# Reshaping an antibody against an Ignisphaera DUF2283 protein

The surface this antibody Fv covers is a set of strands, with nearby loops and a bit of helix, on a DUF2283 domain-containing protein from Ignisphaera. It mixes hydrophobic side chains with polar and charged ones, many of them acidic.

Target sequence: MSGVKLMDEGNEEYVVDLKSLGNAKIIYNSVTDTLHIIIDEGEADKAMLLENNIVVRIRNGRVIEIGIPDITKIIQE

Starting antibody: VH: EVQLVESGGGLVQPGGSLRLSCAASGFTFSGRPMHWVRQAPGKGLEWVASINVGRGWTYYADSVKGRFTISADTSKNTAYLQMNSLRAEDTAVYYCARQYNGGLYYWGQGTLVTVSS VL: DIQMTQSPSSLSASVGDRVTITCRASQRIDYFDLLAWYQQKPGKAPKLLIYSASRLLSGVPSRFSGSRSGTDFTLTISSLQPEDFATYYCQQSYNGRYITFGQGTKVEIK

This is the structural model for those sequences.
Amino acid sequence: MSGVKLMDEGNEEYVVDLKSLGNAKIIYNSVTDTLHIIIDEGEADKAMLLENNIVVRIRNGRVIEIGIPDITKIIQE
Amino acid sequence: EVQLVESGGGLVQPGGSLRLSCAASGFTFSGRPMHWVRQAPGKGLEWVASINVGRGWTYYADSVKGRFTISADTSKNTAYLQMNSLRAEDTAVYYCARQYNGGLYYWGQGTLVTVSS
Amino acid sequence: DIQMTQSPSSLSASVGDRVTITCRASQRIDYFDLLAWYQQKPGKAPKLLIYSASRLLSGVPSRFSGSRSGTDFTLTISSLQPEDFATYYCQQSYNGRYITFGQGTKVEIK
């Protein structure tokens, strides 16, 4: 269907499949205060730190997980 | 080209204060983290503080919490480390660094802080 | 918080030797894949070699490599060169909030 592309500092493109996001598993890790949006399980071949400390795990050029840190701080804003 | 230049180091007595500056060029501050990392003479690297400029969130090592304050002025493209209640163990070269992809890709050349009677 | 235990603290090797430095995280945490390796020569700022545990920064010689097995991370220099005399640090960062460096490994050439 549709995808959203992300660019890292090295100008590599990565795809977020919006259809797969609708089926993502959501887990909260209370130790790290991180909300994990798991699009695909398994090992990443790259992790990417975005501007707002959001971490993206990537396999074969596709995003498989998005981590949103400090989620309790964001909710309180 | 991206450059980071630290300044403000010097000799100070215990209990004193200093403010370090990290002037950035070749990029504009954004939501990517900026860090202060120090190295005591003959010792390893020690993380001191981080700021997420986009969110304004700050993080500190336990050894400096309550004494040091990291900040940034986006209009001057400059990060700061305000150091209060300085102790002899704070003597170190202080580096600022910018993080990309989990690594500290850009480092300044460092500024020496000496805390001695 | 994660502790990074780096070993050995120092080593001596000859030009041409294979050198291995190990860094162990105290526990698995969300983003230990954000592990980096640095080289530091006396009087200079650290220089990034490897990010994301195994990705070589552009311009770094291919004799450097990184790998991960669980919470164990390894930096390998396949054939030590005279310019590789330096101190090496591992560093983890979980999502830009908290950074932990290993204690460092000084590589001396015999």

All structures and changes in binding here come from computation, not measurement. Each mutant is compared with the parent sequence, meaning the best design so far. Antibody residues are labeled heavy or light and numbered sequentially along each chain.

## Heavy R32I, heavy G54M and light D33E

The short version for heavy R32I and G54M with light D33E: likely no change in predicted binding. Heavy Ile32 keeps arginine's packing on target Glu51 but loses the salt bridge to Glu9 and a hydrogen bond to the Leu49 backbone. Heavy Met54 finds no steady partner, and light Glu33 preserves the salt bridge to target Arg57. The parent sequence stays.

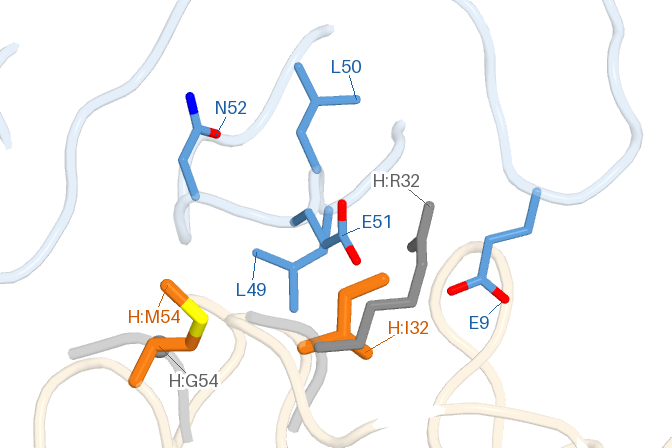
Heavy R32I and G54M near target Glu9, Leu49 and Glu51, with old side chains gray, new ones orange and target residues blue. Here and below, any dashes link polar atoms that lie close in one sampled model; the text goes by what most predictions agree on, which may be fewer bonds.

## Heavy P33L and light L34V

Consider heavy P33L with light L34V, which is predicted to worsen binding. In the parent sequence, heavy Pro33 rests on target Leu49 and light Leu34 on Ala47. Both replacements remain hydrophobic, so shape may be the problem, but the mutant cannot be placed reliably enough to tell.

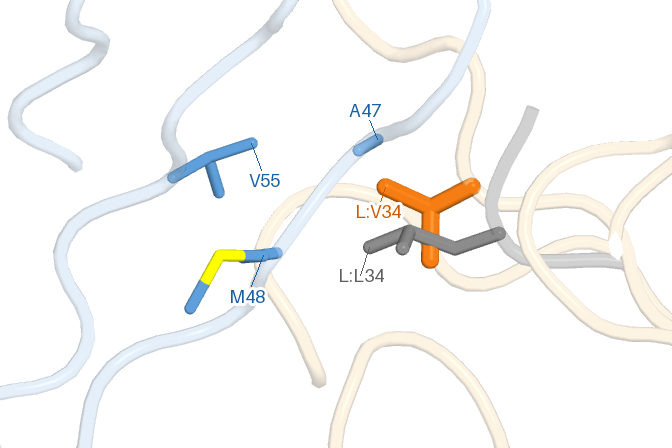
Light L34V beside target Ala47, Met48 and Val55.

## Heavy W57Y, heavy G102S and light D33E

Heavy W57Y and G102S with light D33E: a favorable prediction. In CDR-H2, heavy Tyr57 packs on target Asp70 and Lys73 as tryptophan did, and adds hydrogen bonds to Glu77 and the Ile74 backbone. A ring tipped with a hydroxyl plausibly suits this polar spot. Heavy Ser102 only grazes target Leu49, while light Glu33 keeps its salt bridge and reaches Ala47. All three are carried forward.

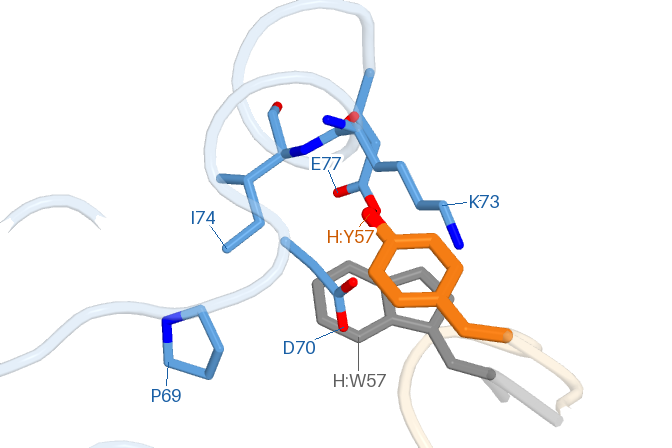
Heavy W57Y among target Asp70, Lys73, Ile74 and Glu77.

## Light Y94D and N95A

Against the target, the light Y94D and N95A mutant is predicted to outperform the parent sequence. These CDR-L3 positions keep their contacts: light Asp94 lies on target Thr32, and light Ala95 packs on Pro69 while its backbone bonds to Asn53. Elsewhere, heavy Asn52 regains a hydrogen bond to target Asn53. Smaller side chains may let the loop settle more comfortably, and both are kept.

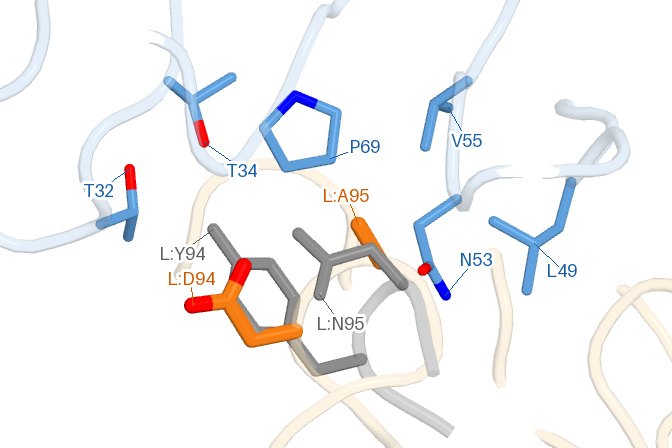
Light Y94D and N95A near target Thr32, Asn53 and Pro69.

## Heavy R55Y and Y57R

The short version for heavy R55Y with Y57R: likely worse binding in the model. Heavy Tyr55 adds packing on target Asp70 and a bond to the Pro69 backbone. Heavy Arg57, however, contacts only target Lys73, giving up tyrosine's hold on Asp70, Ile74 and Glu77. That loss may outweigh the gain, and the pair is dropped.

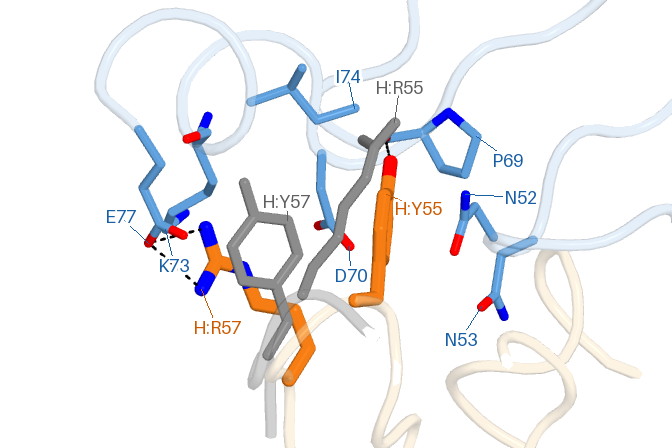
Heavy R55Y and Y57R beside target Pro69, Asp70, Lys73, Ile74 and Glu77.

## Heavy G31N, T58E and Y100F

Consider heavy G31N, T58E and Y100F, which together worsen predicted binding sharply. Heavy Asn31 merely brushes the target around Glu51, heavy Glu58 has no steady contact, and heavy Phe100 still packs on target Glu9. Hydrogen bonds from heavy Asn52 to target Asn53 and heavy Tyr57 to target Glu77 disappear, but the contacts point to no single culprit.

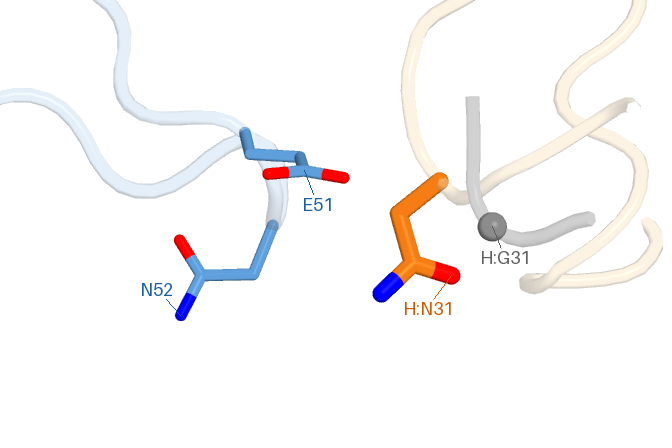
Heavy G31N next to target Glu51 and Asn52.

## Light E33V, D94L and A95W

Light E33V, D94L and A95W: a strongly unfavorable prediction. The model finds no dependable placement for this mutant. Valine cannot reproduce the salt bridge from light Glu33 to target Arg57, and tryptophan may be too large for the space light Ala95 occupies against target Pro69. Light Leu94 also trades a charge for hydrophobic bulk where aspartate met target Thr32.

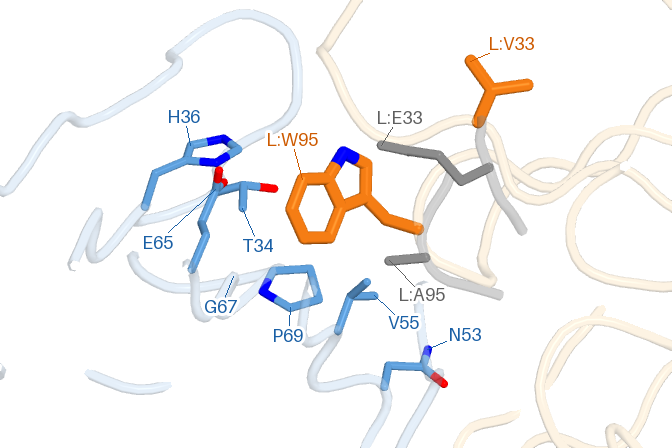
Light E33V and A95W with target Asn53, Val55 and Pro69.

## Heavy N52L and light Y31F

Against the target, the heavy N52L and light Y31F mutant is predicted to beat the parent sequence. Heavy Leu52 exchanges a hydrogen bond to target Asn53 for packing on target Asn52. In CDR-L1, light Phe31 loses tyrosine's bonds to target His36 and Glu65, but stays against His36, Val55, Arg57 and Gly67 and adds Thr34. Close packing seems able to stand in for these hydrogen bonds. Both replacements are adopted.

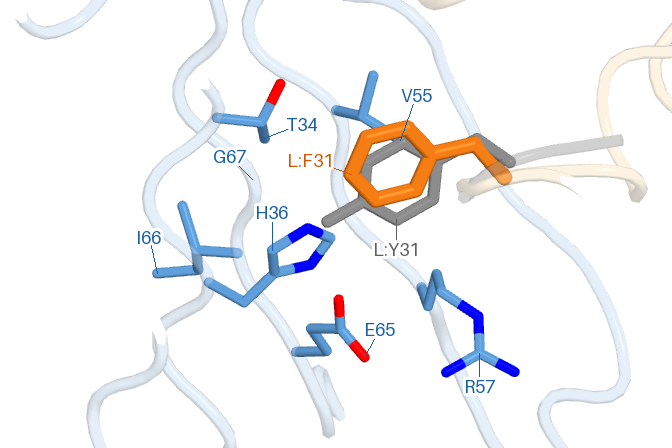
Light Y31F against target Thr34, His36, Val55, Arg57 and Gly67.

## Heavy Y100H, light A95T and light G96M

The short version for heavy Y100H with light A95T and G96M: likely much worse binding, by prediction. Heavy His100 adds a hydrogen bond to target Glu9, light Thr95 reaches Val55 but loses its backbone bond to Asn53, and light Met96 packs on Leu49. Meanwhile heavy Gly31, Leu52 and Tyr57 each lose a contact. Extra bulk in CDR-L3 may be shifting the whole antibody.

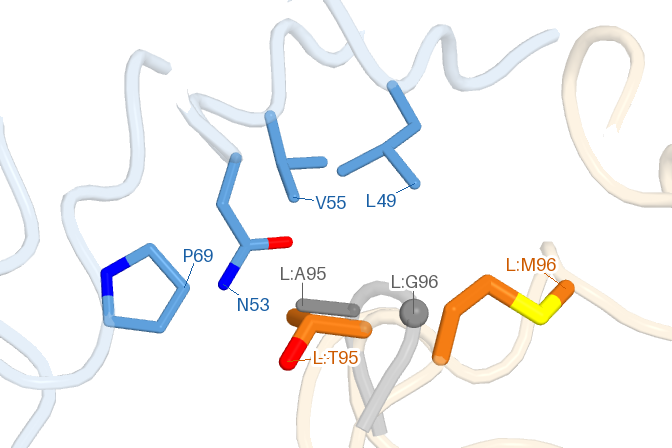
Light A95T and G96M near target Leu49, Asn53, Val55 and Pro69.

## Heavy G31A, light L34F and light A95L

Consider heavy G31A with light L34F and A95L, which weakens predicted binding greatly. Heavy Ala31 touches target Glu51 but loses glycine's backbone bond to target Asn52. Light Phe34 leaves target Ala47 and Met48 for Leu49, and light Leu95 gains Val55 at the expense of the Asn53 bond. Each side chain grows, which suggests crowding.

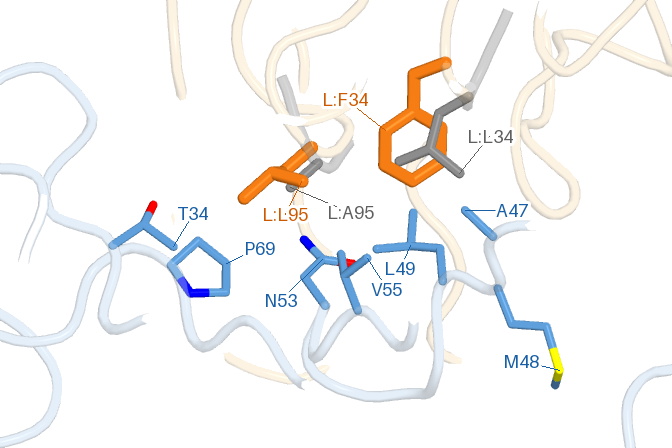
Light L34F and A95L among target Ala47, Met48, Leu49, Val55 and Pro69.

## Light R28K and F32I

Light R28K and F32I: no predicted effect. Light Arg28 only skims target Glu43, and lysine makes no lasting contact. Neither phenylalanine nor isoleucine at light 32 engages the target, so there is probably little to win or lose. The parent sequence stays.

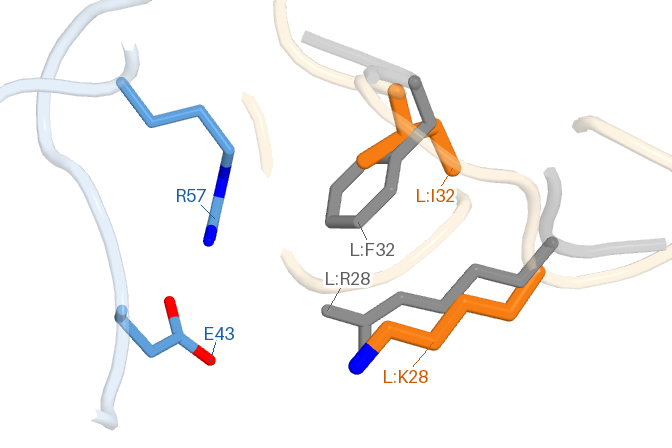
Light R28K and F32I with target Glu43 and Arg57.

## Heavy L52Y, heavy N101K and light F32Y

Against the target, the heavy L52Y, heavy N101K and light F32Y mutant is predicted to fall far below the parent sequence. Heavy Tyr52 loses leucine's packing on target Asn52. In CDR-H3, heavy Asn101 had packed on target Met48 and bonded to the Leu49 backbone, whereas lysine hardly touches anything. Light Tyr32 stays out of contact, making the heavy replacements the likelier cause.

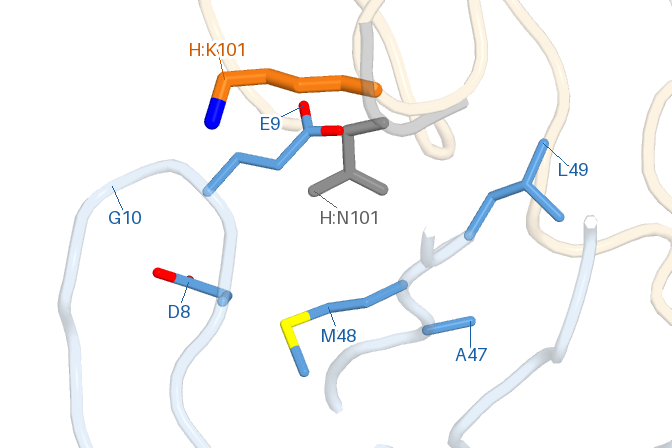
Heavy N101K near target Glu9, Gly10, Met48 and Leu49.

## Heavy P33K and Y100L

The short version for heavy P33K with Y100L: likely worse binding, as modeled. Heavy Lys33 gains a hydrogen bond to target Asn53, but heavy Leu100 gives up the ring's packing on Glu9. Heavy Gly31, Arg32 and Leu52 also lose contacts with target Glu51 or Asn52, which the new bond apparently cannot offset.

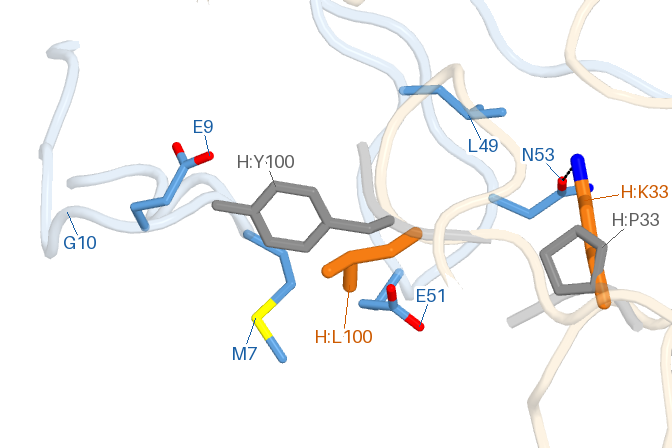
Heavy P33K and Y100L beside target Glu9, Glu51 and Asn53.

## Light F32L, E33Q and L34F

Consider light F32L, E33Q and L34F, which lower predicted binding. Light Leu32 makes only glancing contact, and light Phe34 adds target Leu49 to leucine's partners. Light Gln33 resembles glutamate in size but lacks its charge, and the salt bridge to target Arg57 vanishes. This is a plausible cause, though neighboring light Asp30 and Phe31 lose contacts too.

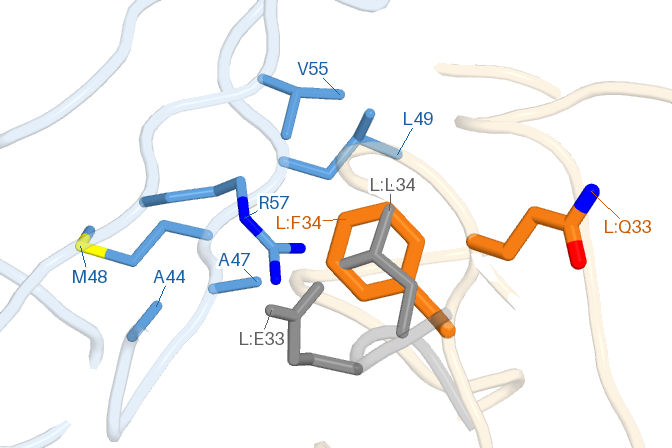
Light E33Q and L34F near target Ala47, Leu49, Val55 and Arg57.

## Heavy R32D, heavy Y59R and light D30T

Heavy R32D and Y59R with light D30T: a very unfavorable prediction. No trustworthy complex emerges, so only the old contacts offer clues. Heavy Asp32 brings a negative charge to where arginine met target Glu51. The other replacements remove heavy Tyr59, which bonds to target Asp70, and light Asp30, which bonds to target Asn29, Thr32 and His36.

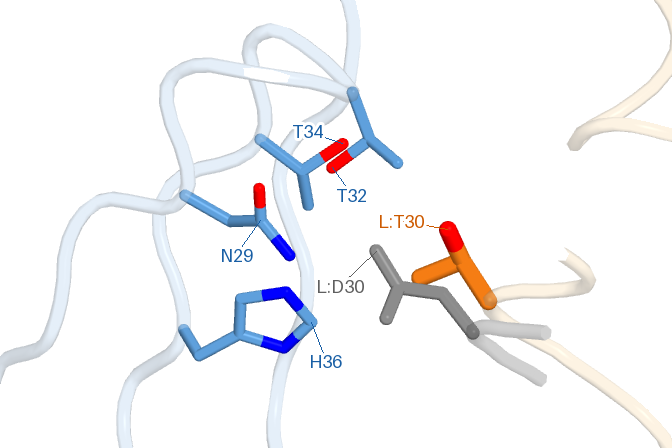
Light D30T beside target Asn29, Thr32 and His36.

## Heavy Y59I and N101L

Against the target, the heavy Y59I and N101L mutant is predicted to do far worse than the parent sequence. Heavy Ile59 loses both the hydrogen bond and the packing on target Asp70, and nearby heavy Tyr57 lets go of Ile74 and Glu77. Heavy Leu101 moves from target Met48 and Leu49 to Glu9. Both sites seem to need the polar groups that were removed.

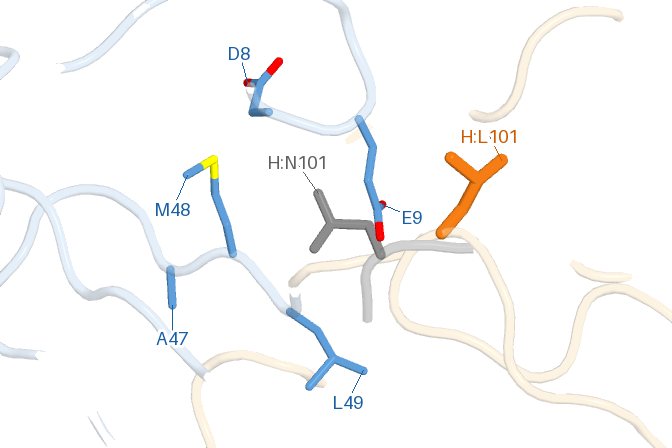
Heavy N101L near target Glu9, Met48 and Leu49.

## Heavy P33N, light E33D and light R55S

The short version for heavy P33N with light E33D and R55S: likely better binding, by prediction. Heavy Asn33 hydrogen-bonds to target Asn53, which proline scarcely touched. Lysine made that bond too, so it may not explain the gain alone. Light Asp33 restores the starting residue, keeps the Arg57 salt bridge and packs on target Ala47. Light Ser55 gives up salt bridges to target Asp8 and Glu12, but also removes a positive charge near Lys46. All three are kept.

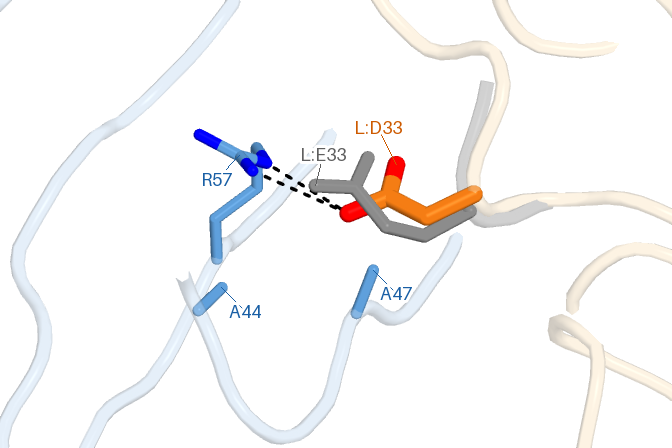
Light E33D next to target Ala47 and Arg57.

## The resulting antibody

The best design carries heavy P33N, N52L, W57Y and G102S, and light Y31F, R55S, Y94D and N95A. It is predicted to bind far better than the start, with a confidently modeled interface.

Final antibody: VH: EVQLVESGGGLVQPGGSLRLSCAASGFTFSGRNMHWVRQAPGKGLEWVASILVGRGYTYYADSVKGRFTISADTSKNTAYLQMNSLRAEDTAVYYCARQYNSGLYYWGQGTLVTVSS VL: DIQMTQSPSSLSASVGDRVTITCRASQRIDFFDLLAWYQQKPGKAPKLLIYSASSLLSGVPSRFSGSRSGTDFTLTISSLQPEDFATYYCQQSDAGRYITFGQGTKVEIK

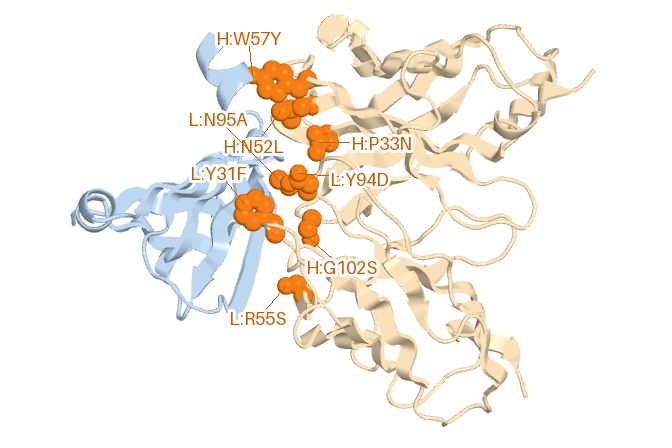
The whole final complex, with the target pale blue, the antibody pale orange and side chains that differ from the start as orange spheres.

## What this target wants

Because replacements came in groups, each preference is an inference. On the light chain, the predictions favor an aromatic ring at 31 against the target's strands, flanked by Asp30 bonding to target His36 and an acid at 33 facing target Arg57. Leucine suits light 34 and small alanine suits light 95. Light Arg97, never varied, forms a salt bridge with target Asp70.

On the heavy chain, they favor tyrosines at 57 and 59, which both pack and hydrogen-bond around target Asp70, Ile74 and Glu77, with Arg55 alongside. They also favor asparagine at 33 and 101, leucine at 52, glycine at 31 and Tyr100 against target Glu9.

The predictions argue against bulk at light 95, a neutral residue at light 33, an acid at heavy 32, and trading heavy Tyr59 or Asn101 for hydrophobic or basic side chains. Extra local contacts offer little when the rest of the interface loosens to make room for them.